# Side-chain substitutions in a nanobody modelled against a bacterial oxidoreductase

The nanobody covered a surface of a bacterial oxidoreductase in which strand and loop residues lay between helices, mixing nonpolar patches with charged side chains. All structures and binding effects described here were computed, and none was measured.

Target sequence: MPDTLPLKDKIAFISGASRGIGAATAKALASKGAHAILSARTISGLEKTHDEIVAAGGAATIMPLDFKKEAHLDALGPTIFERFGQLDILIGNAASLGGLRPIGHTSPKVWEDTFKVNVHANYALIRTLDPLLRQSEAGRAVFISSQMAQFAEPFWGLYAATKTALNAMVLTYAAETVSPNLKANLFDPGTVNTKMLEEAYPGGYPDEQDLIDIKVVANKIVDCCLPDFVEHGKIIRAH

Starting nanobody sequence: DVQLQASGGGSVQAGGSLRLSCVASQNFFGFFSLGWYRQVPGSQRERVALIAPLGIWIAGSVEGRFTISRDNAKNSIYLQMNNLKPEDSAVYYCRAFDMSYYWGQGTQVTVSS

Predicted starting complex, target first:
């Protein structure tokens, strides 16, 4: 097979791109020739991800956003269209843990804010970006989910509820998608050593041998974005 | 690629004002993210302000004193610096975040006590 840039001329939007899986995925997409639109609230993290991509010979743009502000998300599709005329890849990765507490001890504000980031923001992204993705010759939407949506674990209830809602929303979006070129999936990254994991386990995650390398996870997410990828309406797992 | 030219620096006494300008070498639309940075010799560049399609950010150390603005018709961004302090003395650079990375030519700001 010729050694090519299989995502050359593709435009990708990555939420939560300032660190963790989002930053790794953005770098991996750019290494395959995509232009990465990097979005997150933390500007210094976006600058770091941007500079790493450019230093490696890739292309990136930063677009700081607060994913709790729905009106700003509604403007995203028109803004991307005006600058790029297209969008080919959406990575819905931004998420908040919301703290680990019994459901009955979780404040209403924490509950609402976590849903705004993990669920409502991804709904807004679908609403504003779906028209662009459907116009692509190989539209790809990948939403980062969690195995915590699959079973009950004490103290994880808020996070699990948001990821369960995300799963239902994205699977339904995929079932409604009539365009043969657009593929929408969820991706379960397993357990990855990220700031979110450190927040969940302040004393350290107890079994380091269960951790999945973030570069491996990022590369598998990028595989879901390739033009010849075939799965649609699935929860794809890193393992 | 976008090339950037910063200007408007100079010497001013503490409490004074300066307005920096940054002109892009080619037309850009109001959807680019652009910023002002400053550097004291021997230190890393520090972000002072950033303007993006959907928002403006100002560093806490200059909040209330500095304002960033954009004029798309002139392919320019500006940094209005009021109530200047000696610690604001630095070389000021502008930067665009787009398909490639550019630092503009710097402009010296010197604030005497």

Residues are numbered sequentially along each chain, without an antibody numbering scheme. All substitutions were in the binder, and each design was compared with the parent sequence, the best design up to that point.

## 1. L54F

Binder L54, in CDR2, packed against target L65. Variant L54F, assessed against the target, gave a predicted gain in affinity and became the parent sequence. The phenylalanine retained target L65 and added M63, H72, A75, L76 and T79. Its ring probably filled a largely nonpolar pocket between loop and helix that leucine had only partly occupied.

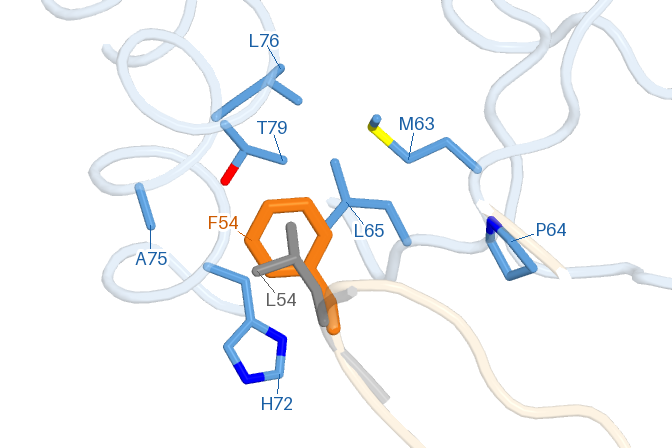
L54F is shown with the old side chain in gray, the new one in orange and target residues, including M63, L65, H72 and L76, in blue. Here and below, any dashes link polar atoms that lie close in one sampled model; the text counts only contacts that most of the models share.

## 2. F32I and F54E

Binder F32, in CDR1, lay against target R83, and F54 occupied the pocket around target L65. Given F32I and F54E, the variant was expected to fall far short of the parent sequence in binding. No reliable pose was obtained. Burying a carboxylate among nonpolar residues would be costly, although a contribution from F32I could not be excluded.

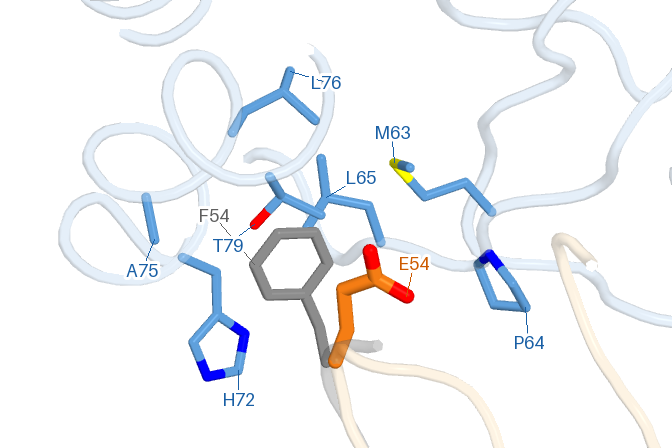
F54E is shown near target M63, L65 and L76, with the variant laid onto the earlier design's pose.

## 3. F97M

Binder F97, in CDR3, packed against target E47, H50 and I62. Computationally, the binder carrying F97M bound unfavorably compared with the parent sequence. Methionine touched the same three residues, and binder R47 gained packing against target E47, so the contacts did not explain the loss.

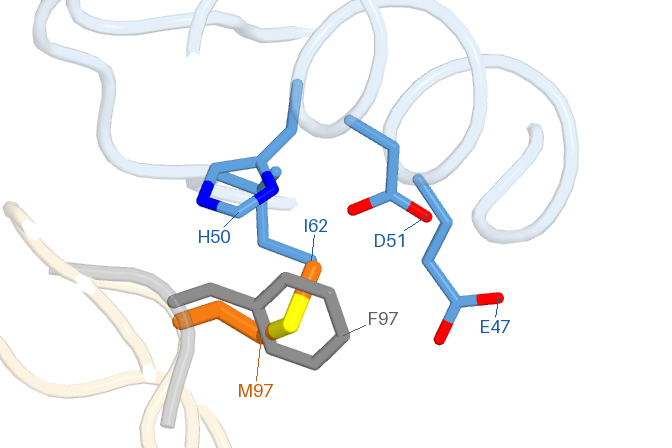
F97M is shown with target E47, H50, D51 and I62.

## 4. G30E and D98K

Binder G30, in CDR1, had no consistent target contact, while D98, in CDR3, formed a salt bridge with target R83. Together, G30E and D98K were predicted to impair binding severely. The variant could not be placed with confidence. Lysine would replace attraction to the arginine with repulsion, though losing the flexible glycine may also have mattered.

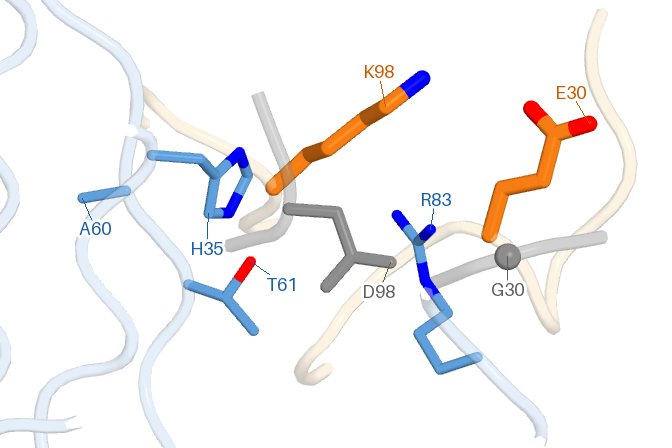
D98K and G30E are shown with target H35, A60, T61 and R83, with the variant laid onto the earlier design's pose.

## 5. S33T and F54W

Binder S33, in CDR1, packed against target I62 and hydrogen-bonded to its backbone, while F54 sat in its pocket. The variant with S33T and F54W showed a large predicted loss in affinity. No dependable pose emerged. Both replacements added bulk, and either might have crowded a close fit.

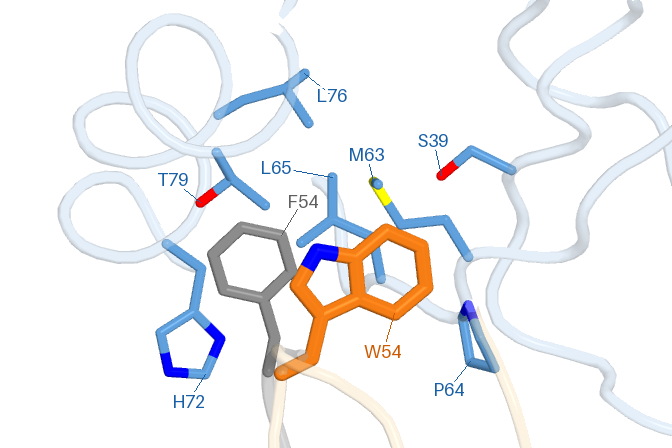
F54W is shown near target M63, L65, H72 and L76, with the variant laid onto the earlier design's pose.

## 6. F54Y

Binder F54 contacted target M63, L65, H72, A75, L76 and T79. Given F54Y alone, the variant was expected to bind far more weakly than the parent sequence. The complex could not be modelled reliably. Since only a hydroxyl had been added, the pocket probably lacked either room or a hydrogen-bonding partner for it.

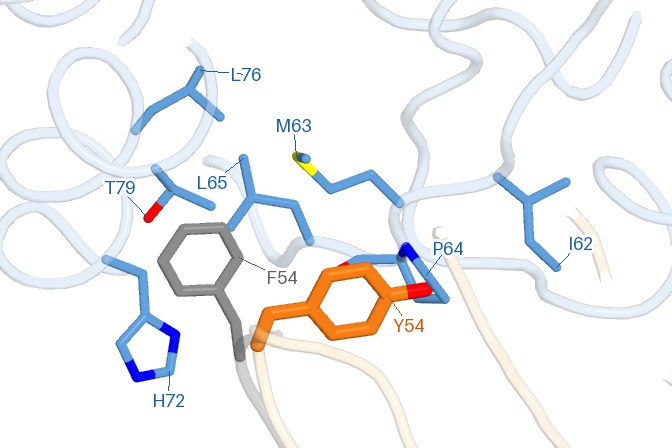
F54Y is shown near target M63, L65, H72 and L76, with the variant laid onto the earlier design's pose.

## 7. F54L and R95H

Binder F54 filled the pocket, and R95, in CDR3, formed a salt bridge with target D51. Computationally, the binder carrying F54L and R95H bound very unfavorably compared with the parent sequence. Its placement was uncertain. Leucine had supported a pose in the starting design, which implicated R95H: the shorter, mostly neutral histidine probably could not maintain the salt bridge.

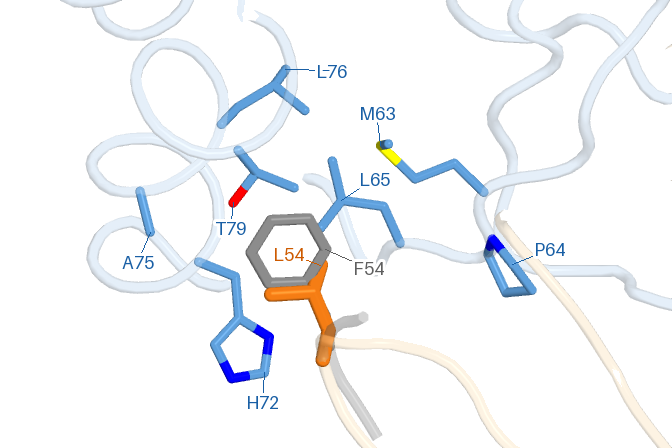
F54L is shown near target M63, L65 and L76, with the variant laid onto the earlier design's pose.

## 8. W57H and M99A

Binder W57, in CDR2, packed against target I43, while M99, in CDR3, only grazed target H50, V54 and A60. W57H with M99A was predicted to improve binding, and both were carried forward. Histidine kept the contact with target I43, and binder A99 formed a backbone-to-backbone hydrogen bond with target A60. A smaller side chain may have let CDR3 approach the strand, but neither substitution was tested alone.

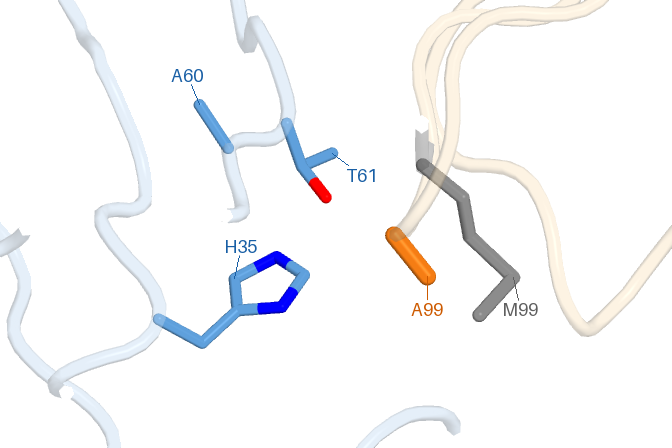
M99A is shown with target H35, A60 and T61.

## 9. F54Y and H57R

Binder F54 lay in its pocket, and H57 rested on target I43. For the variant with F54Y and H57R, a large loss in affinity was predicted. No credible pose was found. F54Y alone had done the same in design 6, so little could be inferred about the arginine.

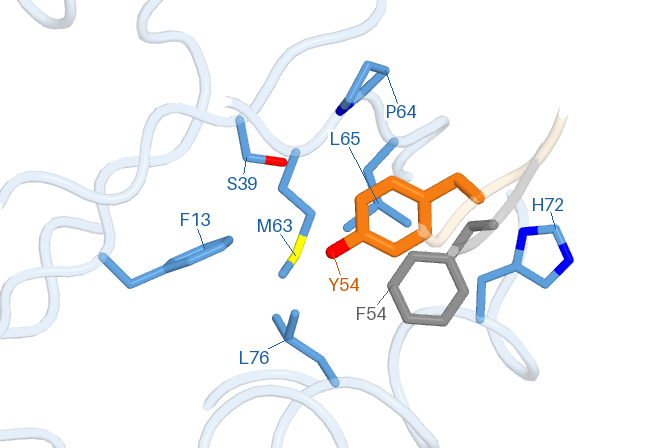
F54Y is shown near target M63, L65, H72 and L76, with the variant laid onto the earlier design's pose.

## 10. F97V

Binder F97 packed against target E47, H50 and I62, and its backbone hydrogen-bonded to that of I62. Given F97V, the variant was expected to fall well below the parent sequence in binding. Valine still touched target H50 and I62 but lost both E47 and the hydrogen bond. It was probably too short to span this site.

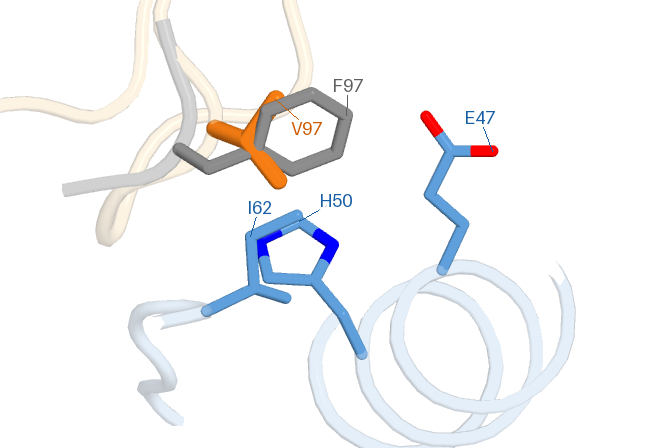
F97V is shown with target E47, H50 and I62.

## 11. F32L and S100G

Binder F32 packed against target R83, and S100, in CDR3, had no persistent contact. Computationally, the binder carrying F32L and S100G bound favorably compared with the parent sequence, which it replaced. Leucine reached target T61 as well as R83, glycine brushed target H50, V54 and A60, and the backbone of binder G30 gained a hydrogen bond to target R83. The smaller residues may have let both loops settle closer, though their contributions were not separated.

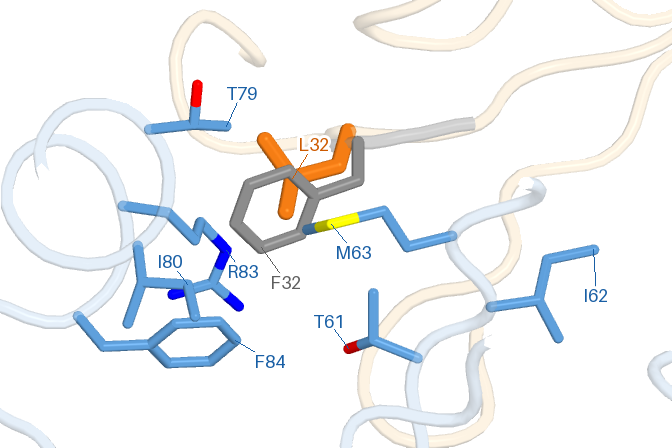
F32L is shown with target residues including T61, T79, R83 and F84.

## 12. L50Y

Binder L50, in CDR2, packed against target I43, I62 and P64. L50Y was predicted to weaken binding greatly. Tyrosine kept target I43 and P64 but lost I62. Binder F31 and F54 gained contact with target T79, while G30 lost its bond to target R83 and L32 left target T61 and R83. The larger ring may have shifted the binder enough to disturb CDR1.

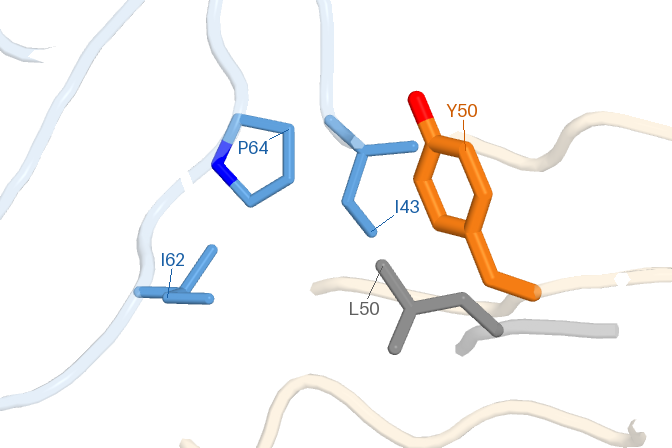
L50Y is shown with target I43, I62 and P64.

## 13. A52W and G100L

Binder A52, in CDR2, packed against target P64, and G100 lightly touched target H50, V54 and A60. The variant with A52W and G100L gave a predicted loss in affinity. Tryptophan added target I43 and a hydrogen bond to the P64 backbone, while leucine grazed only target V54. Binder F28 and F31 gained packing on target R83, and F54 on target T79, but binder G30 and L32 lost the same contacts as in design 12. Bulk at either position may have displaced CDR1, outweighing the additions.

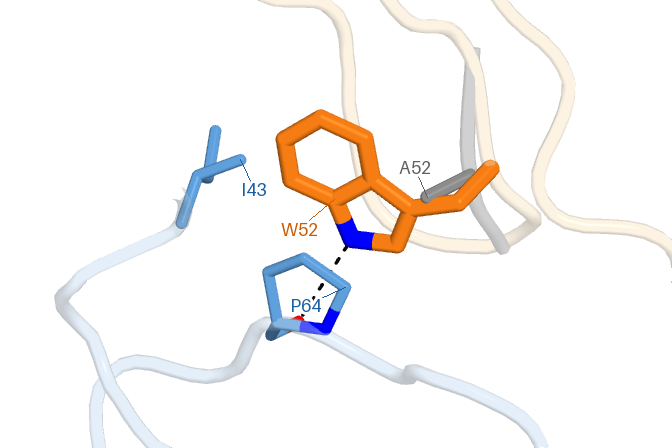
A52W is shown with target I43 and P64.

## 14. F31L and F97M

Binder F31, in CDR1, made marginal contact with target R83, and F97 packed against target E47, H50 and I62. Given F31L and F97M, the variant was expected to surpass the parent sequence in binding, and both were retained. The leucine's contact remained marginal, while methionine kept all three partners and formed a backbone hydrogen bond with target I62. Binder L32 gained target T79 and D98 gained target T61, although L50 lost target P64. Because F97M had been unfavorable in design 3, the gain may have depended on F31L or on the intervening substitutions.

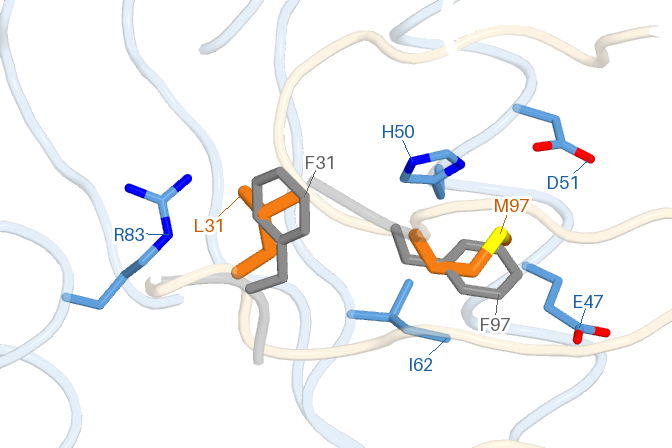
F97M and F31L are shown with target E47, H50, D51, I62 and R83.

## 15. S33D and L50F

Binder S33 hydrogen-bonded to the backbone of target I62, and L50 packed against target I43 and I62. Computationally, the binder carrying S33D and L50F bound far less favorably than the parent sequence. No trustworthy pose resulted. Aspartate may have been poorly accommodated against the strand, and phenylalanine may have crowded position 50, as tyrosine appeared to. Either could account for the loss.

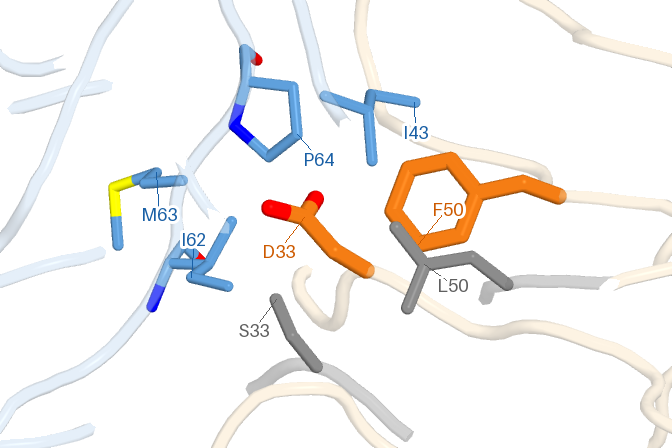
L50F and S33D are shown with target I43, I62, M63 and P64.

## The resulting binder and the target's preferences

Design 14 was the best overall, with a confidently modelled interface and much stronger predicted binding than the starting nanobody. It carried F31L, F32L, L54F, W57H, F97M, M99A and S100G.

Final sequence: DVQLQASGGGSVQAGGSLRLSCVASQNFFGLLSLGWYRQVPGSQRERVALIAPFGIHIAGSVEGRFTISRDNAKNSIYLQMNNLKPEDSAVYYCRAMDAGYYWGQGTQVTVSS

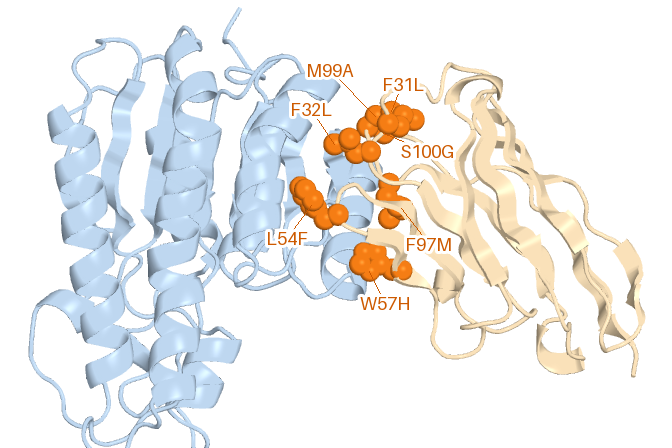
The final complex is shown with the target in pale blue, the binder in pale orange and side chains differing from the start as orange spheres.

The predictions favored phenylalanine at binder position 54, in the pocket formed by target M63, L65, H72, A75 and L76. Along the target strand, they favored serine at 33, leucine at 50 and a long nonpolar residue at 97, all against target I62, with backbone bonds from binder 97 and 99 to target I62 and A60. Leucine at 31 and 32, histidine at 57, alanine at 99 and glycine at 100 were favored, though only in paired substitutions.

The best design also kept salt bridges from binder R95 to target D51, binder D98 to target R83 and binder R47 to target E47. The last was never varied, nor was the hydrogen bond from binder Y37 to target E47.

The predictions argued against tyrosine at binder 50 or 54 and valine at 97. Less directly, they disfavored charge or greater bulk at 54, replacing S33, breaking the salt bridges at 95 and 98, and adding bulk that drew binder G30 and L32 away from target R83.